Researcher: The binder covers a surface of loops and helices on ubiquitin-conjugating enzyme E2 D2B-like, from Frankliniella.

Target sequence: MANIADRRLRIEMAQMATSPLPYARAKPREENIRIWDASVMGPVGSPYEGGKFNFTMTFYSDYPSRAPKVTFKTKIYHCNINPIGNVCLNILKMQADGGSWSSGMGVNSILLSMHQLLGEPNPDDPLVRSISQMYKKKRDEHDRIARRWTEEFAMGKATQK

Starting minibinder: MTPEERERRRLERRYRRKMRRIEELAREINQAARDIGNAIAADGPNAGRGPDRSSPEYKAFQAAIDELYALLHELEPHVRLLFSVMRLADPQ

The two are predicted to dock like this:
């Protein structure tokens, strides 16, 4: 198939195989190169440290002209990630919507930005306003809650059933 | 009944009401997300655009999320119950 998106994604897959990130992984699904399963580790020094956070990336037929849709899968206490997995991240927004996506960006750009978002939340553009308020006004309480959720949902607890 | 038993029953009823509301909100949030997503998900000229954040539908979606987290925060002192509810009410 001569689709530009599929060609670009095969190139990115090969690049990632030769230069993997130490804190993130992403891999296309075997049956659909436009759906990728990804994970990032919680940044060292953050309340997410030690957690593995899974998300999917769904690429459109005109990728890289449009940013992919990212859906977060692991439950997380974070003001930019809501309970159905929407992520508010500037790189994922088109420039017409005030974001910074450009066609030179790709999977590695998204993995880097996601890792950074976990360590440096953006409370001024929240998806969950009460978490944003906790982050701004009661940072120690925010981090304690986020740590507990990381331990419960992102570290493979055996007693979760 | 003793005053302590009466207070415990009052607290238990309050928790059950909160749990029911959390489950309702999870279903409402999931349905709203599907409705908003279906309007956007078609692979066409507007595919990949985010939702209209000024729409009444999106505002209601955000209000439901706000109410959900207000209830989750009220359950935070009761971590075992909180996490049990979150697993049962998880959006699919």
């Amino acid at each position: 198939m001569a689709n530009i998106a599929d060609r670009r994604l095969r190139i990115e897959m090969a690049q990632m195989a030769t230069s993997p990130l130490p804190y993130a992984r992403a891999k296309p699904r075997e049956e659909n190169i436009r759906i990728w399963d990804a994970s990032v580790m919680g940044p060292v020094g953050s309340p997410y440290e030690g957690g593995k956070f899974n998300f999917t990336m769904t690429f459109y037929s005109d990728y890289p002209s449009r940013a992919p849709k990212v859906t977060f899968k692991t439950k997380i206490y974070h003001c930019n990630i809501n309970p159905i997995g929407n992520v508010c991240l500037n790189i994922l927004k088109m420039q017409a919507d005030g974001g910074s996506w450009s066609s030179g960006m790709g999977v590695n750009s998204i993995l880097l930005s996601m890792h950074q978002l976990l360590g440096e939340p953006n409370p001024d553009d929240p998806l969950v306003r009460s978490i944003s308020q906790m982050y701004k006004k009661k940072r120690d309480e925010h981090d304690r809650i986020a740590r507990r959720w990381t331990e419960e949902f992102a570290m493979g607890k055996a007693t979760q059933k | 009944m003793t005053p302590e038993e009466r207070e415990r029953r009052r607290l238990e009823r309050r928790y059950r009401r909160k749990m029911r509301r959390i489950e309702e909100l999870a279903r409402e949030i999931n349905q709203a997300a599907r409705d908003i997503g279906n309007a956007i998900a078609a692979d066409g000229p507007n595919a990949g655009r985010g939702p209209d954040r000024s729409s009444p539908e999106y505002k209601a979606f955000q209000a439901a999320i706000d109410e959900l987290y207000a209830l989750l925060h009220e359950l935070e002192p009761h971590v075992r119950l909180l996490f049990s509810v979150m697993r049962l009410a998880d959006p699919q």

How do they meet?

Modeller: Mostly through the binder's second helix, which lies across the target's nonpolar P83, I84, V128 and W149 and forms salt bridges with target R129 and R148. All structures and effects here are computed predictions, untested by experiment.

Researcher: What happens with F to V at position 61 and L to M at position 72?

Modeller: Predicted binding is weaker. Both sit in the second helix. F61 rests against target I84, which the shorter valine only grazes, while M72 keeps leucine's contact with target W149. Lost coverage of I84 may be responsible, though this mutant cannot separate the mutations.

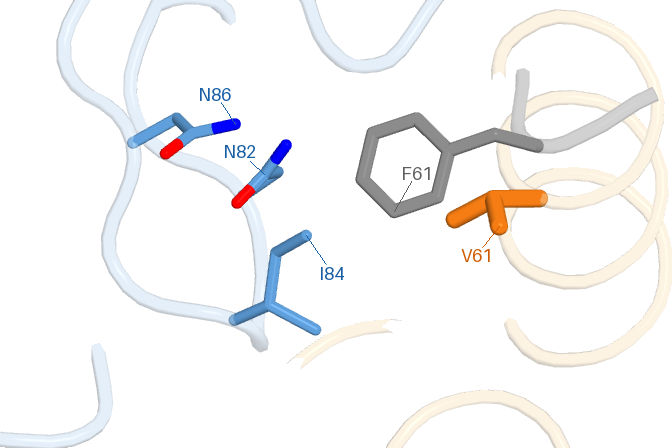
F61V near target N82, I84 and N86, with the old side chain gray, the new one orange and target residues blue. These views use one predicted model apiece and draw its polar contacts as dashes; the text goes by what most predictions agree on, which may be fewer bonds.

Researcher: And L to E at position 68 with F to M at position 83?

Modeller: This mutant is predicted to bind far worse and cannot be placed reliably. In the parent sequence, L68 meets target P83, and F83, in the third helix, meets target W149 and F153. Either a charge in a nonpolar patch or the loss of an aromatic ring could be costly.

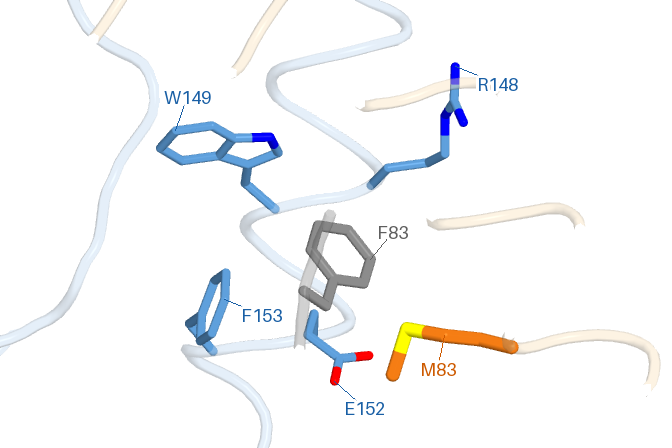
F83M overlaid near target R148, W149, E152 and F153.

Researcher: What about Y to R at position 58?

Modeller: Predicted binding is much weaker, with no dependable arrangement. Y58, in the second helix, only brushes target L127, so its contacts do not explain the loss.

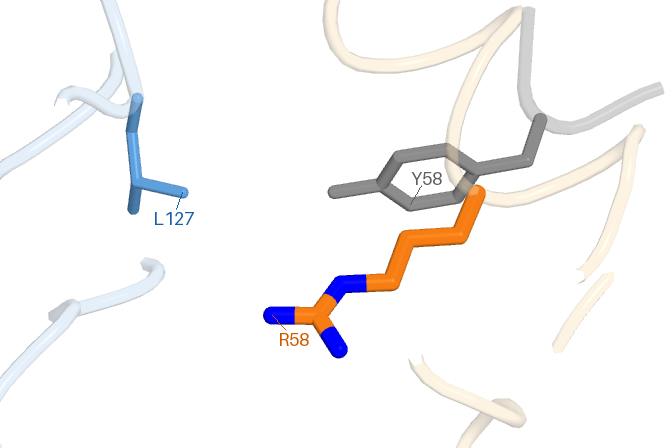
Y58R overlaid beside target L127.

Researcher: D to T at position 66?

Modeller: That is predicted to diminish binding sharply. D66, in the second helix, forms the salt bridge with target R129. The mutant has no clear placement, plausibly because neutral threonine cannot supply that charge pairing.

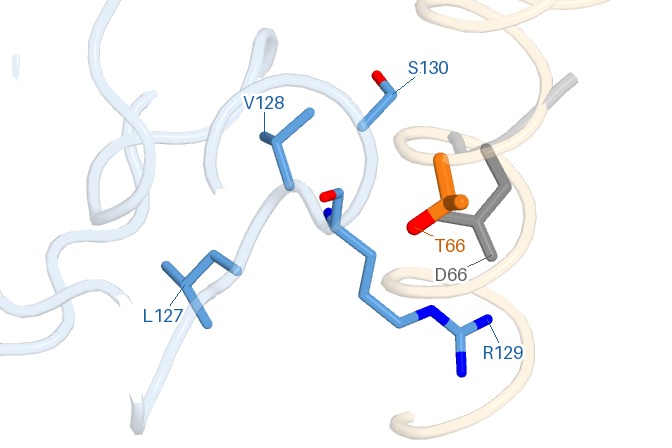
D66T overlaid near target L127, V128, R129 and S130.

Researcher: What does F to V at position 61 do alone?

Modeller: It is predicted to bind far worse, leaving the docking uncertain. Valine probably cannot replace the ring against target I84. The milder loss alongside L72M suggests that methionine partly compensates in that mutant.

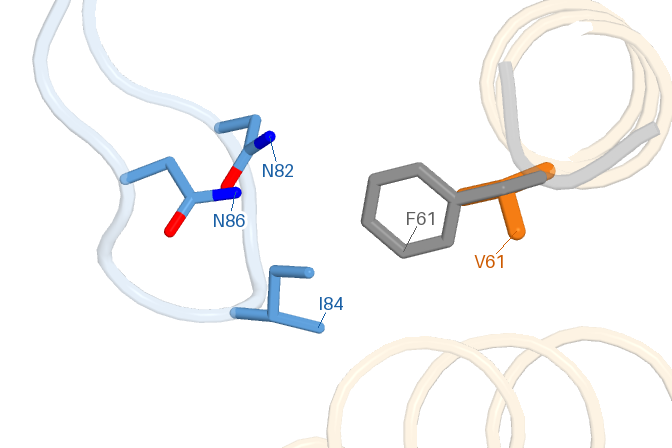
F61V beside target N82, I84 and N86.

Researcher: How about D to E at position 66 with E to L at position 76?

Modeller: Predicted binding is far weaker, and no reliable complex emerges. E66 keeps the charge that pairs with target R129 but lengthens the side chain. L76, also in the second helix, removes the acid that pairs with target R148. Either could matter.

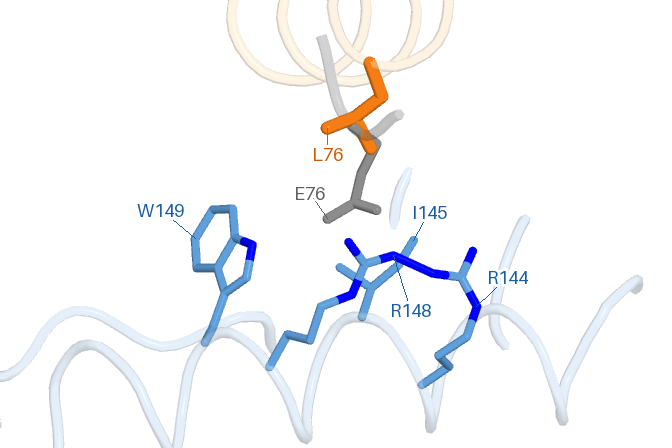
E76L overlaid near target R144, I145, R148 and W149.

Researcher: Y to V at position 58?

Modeller: This is predicted to diminish binding greatly, with placement unresolved. Since neither arginine nor valine substitutes, tyrosine may support the binder's own structure, something its faint contact with target L127 cannot establish.

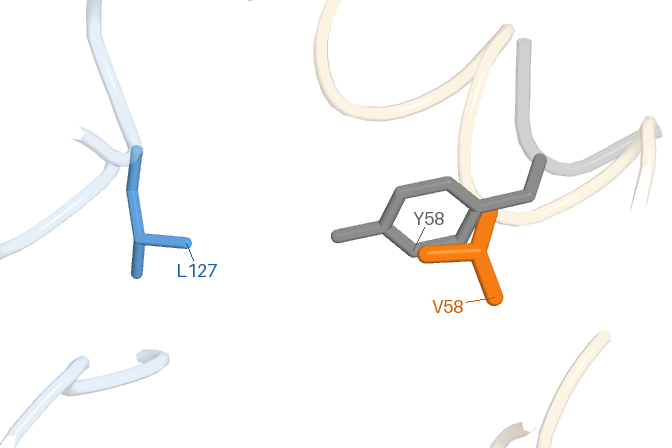
Y58V overlaid beside target L127.

Researcher: And N to L at position 30 with E to I at position 76?

Modeller: The mutant is predicted to bind much worse, without a trustworthy orientation. N30, in the first helix, hardly reaches target I84, whereas E76 lies against target I145 and pairs with R148. Losing that salt bridge is a plausible cause, but N30L may contribute.

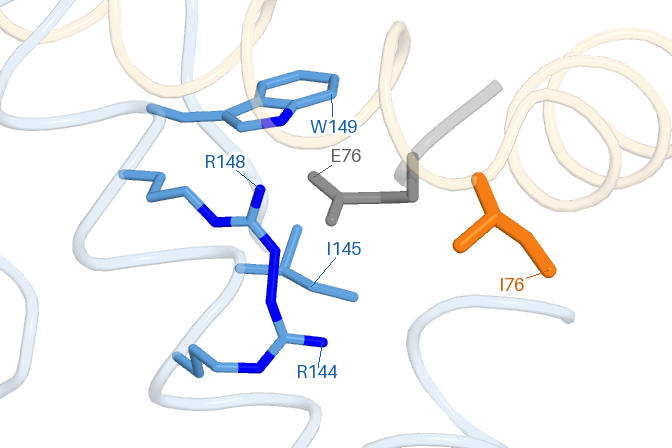
E76I overlaid near target R144, I145, R148 and W149.

Researcher: What about E to W at position 76?

Modeller: Predicted binding is weaker. Tryptophan lies against target R144, I145 and R148, but the salt bridge is gone, and binder I65 loses target N82. Added bulk apparently does not make up for the charge.

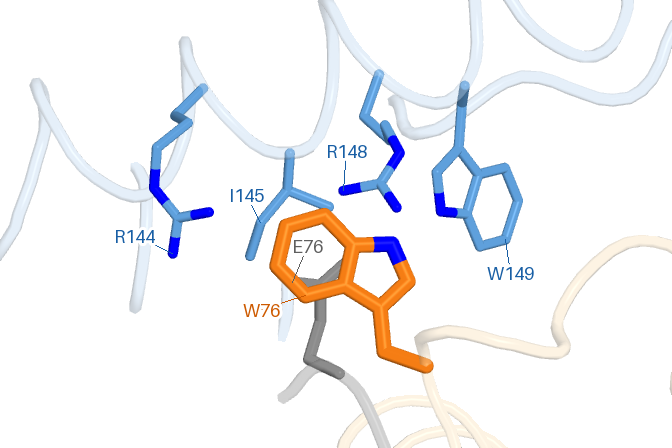
E76W beside target R144, I145, R148 and W149.

Researcher: P to R at position 91?

Modeller: That is predicted to boost binding, and R91 joins the parent sequence as its first change. Neither residue contacts the target consistently, so direct contacts offer no explanation. Replacing proline might steady the end of the third helix.

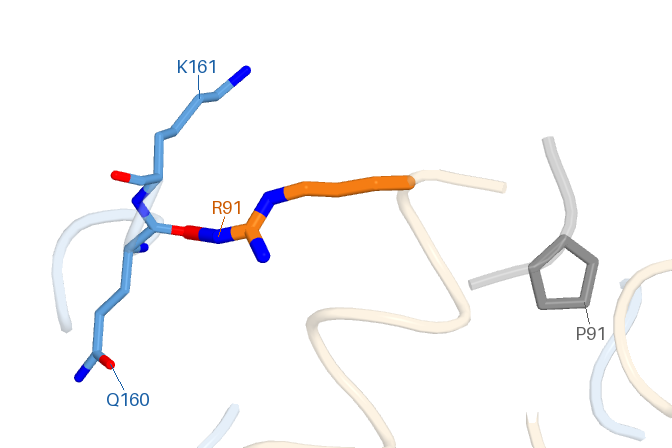
P91R overlaid near target Q160 and K161.

Researcher: What about H to T at position 73 with R to N at position 87?

Modeller: Predicted binding is far weaker than for the new parent sequence. H73, in the second helix, hydrogen-bonds to target Y77, which threonine scarcely reaches. R87, in the third, pairs with target E152 and touches F153, while asparagine makes no lasting contact. The binder also shifts, and either loss could contribute.

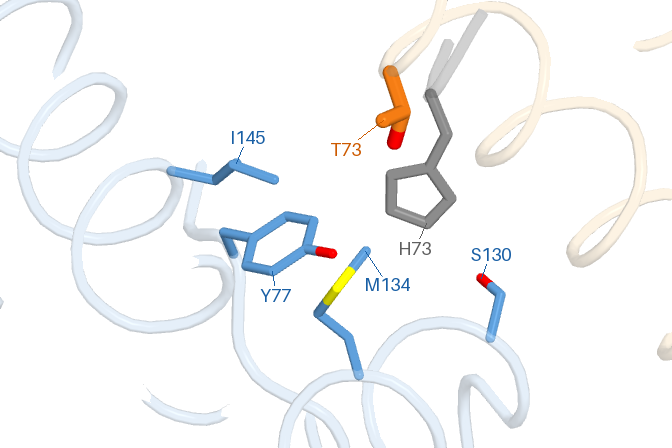
H73T near target Y77, S130, M134 and I145.

Researcher: E to Y at position 23?

Modeller: It is predicted to bind far worse, with no convincing placement. E23 sits in the first helix without a stable target contact, so the interface does not explain this.

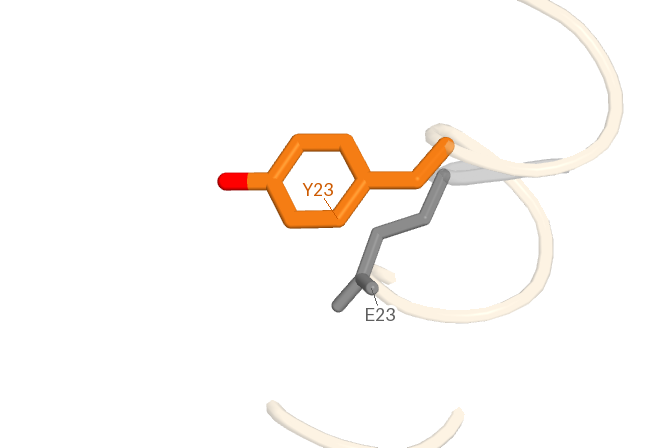
E23Y in overlay, with no target residue close enough to draw.

Researcher: And I to D at position 40 with G to Q at position 50?

Modeller: Together they are predicted to boost binding, and both loop mutations are kept. Unlike glycine, Q50 rests against target K93 and D97, with a backbone hydrogen bond to D97. Position 40 has no lasting contact before or after. The binder shifts, its N38 and D43 gaining hydrogen bonds to target N86 and S61 while some helix contacts lapse. The wider footprint may help, but neither mutation can take sole credit.

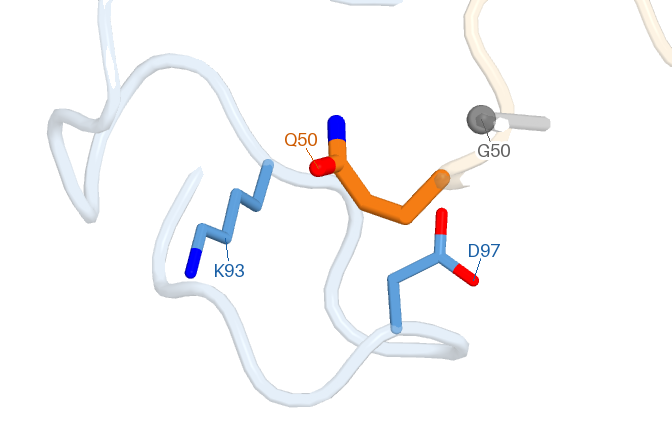
G50Q beside target K93 and D97.

Researcher: F to I at position 61?

Modeller: Predicted binding is weaker. Isoleucine only skims target I84, the binder moves, and its N38 loses the hydrogen bond to target N86. As with valine, a branched side chain seems a poor substitute for the ring.

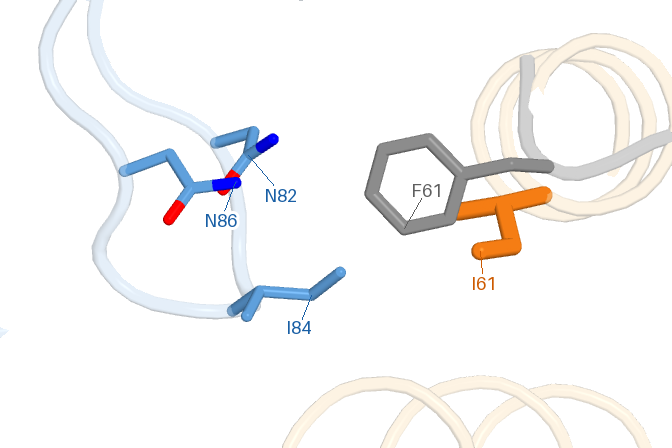
F61I near target N82, I84 and N86.

Researcher: I to A at position 65?

Modeller: That is predicted to diminish binding severely, leaving no credible arrangement. I65, in the second helix, nestles against target P83 and V128, and alanine is probably too small to fill that space.

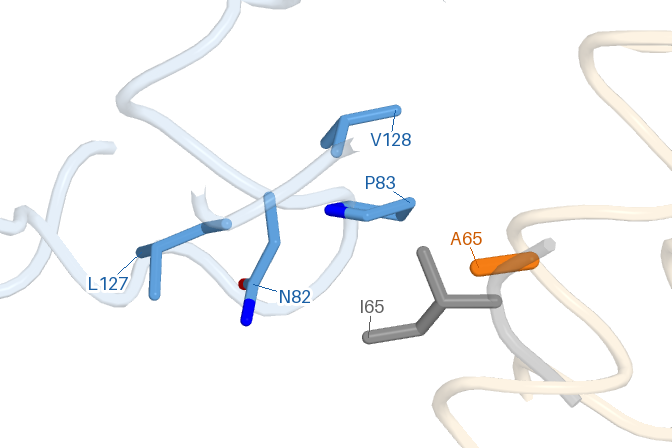
I65A overlaid near target N82, P83, L127 and V128.

Researcher: Q to E at position 50?

Modeller: Predicted binding is essentially unchanged, so the parent sequence keeps Q50. Glutamate retains the contacts with target K93 and D97 and the backbone hydrogen bond, suggesting that these depend little on its charge.

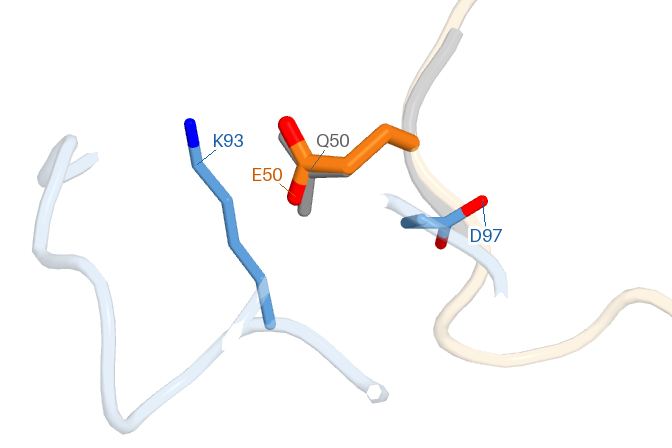
Q50E beside target K93 and D97.

Researcher: R to Y at position 80?

Modeller: This mutant is predicted to bind better and becomes the parent sequence. R80, in the third helix, has a salt bridge and a hydrogen bond with target E152, while tyrosine has no persistent target contact. Nearby, binder V79 and F83 gain contact with target R148, and binder E76 with target I145, although binder P77 and V79 lose other contacts. The benefit may come indirectly from this rearrangement.

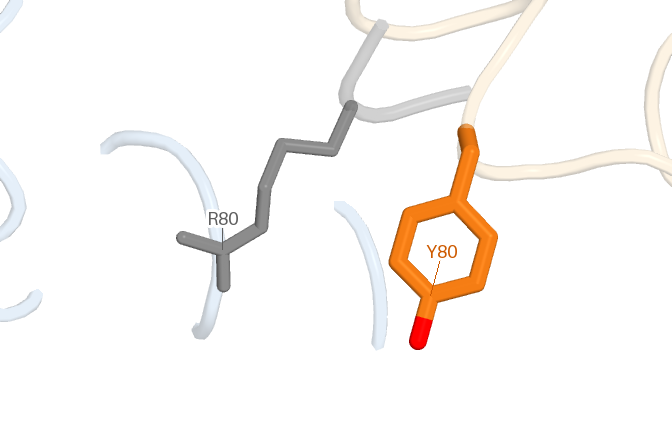
R80Y in overlay, with no target residue close enough to draw.

Researcher: Which design is best overall?

Modeller: The one carrying I40D, G50Q, R80Y and P91R, which is predicted to bind far better than the start, with a confidently modelled interface.

Final sequence: MTPEERERRRLERRYRRKMRRIEELAREINQAARDIGNADAADGPNAGRQPDRSSPEYKAFQAAIDELYALLHELEPHVYLLFSVMRLADRQ

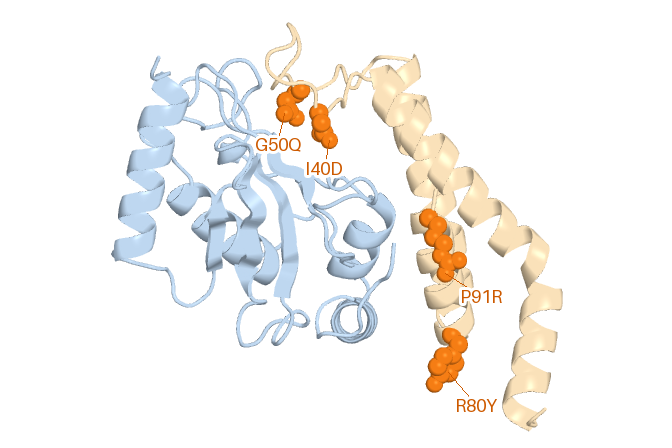
The final complex, with the target pale blue, the binder pale orange and side chains that differ from the start as orange spheres.

Researcher: What does this target want from a binder?

Modeller: The predictions favor a nonpolar core flanked by acids. On the binder, that means an aromatic ring at 61 against target I84, a bulky aliphatic residue at 65 against target P83 and V128, aspartate at 66 for target R129, and glutamate at 76 for target R148. Binder L68, H73, F83 and R87 also look worth keeping, though that evidence comes from paired mutations.

Around the core, they favor D40 together with glutamine or glutamate at 50, facing target K93 and D97, plus tyrosine at 80 and arginine at 91. They argue against shrinking the core side chains, neutralizing the acids at 66 and 76, or assuming that binder Y58 and E23 are free to change because they make little or no contact.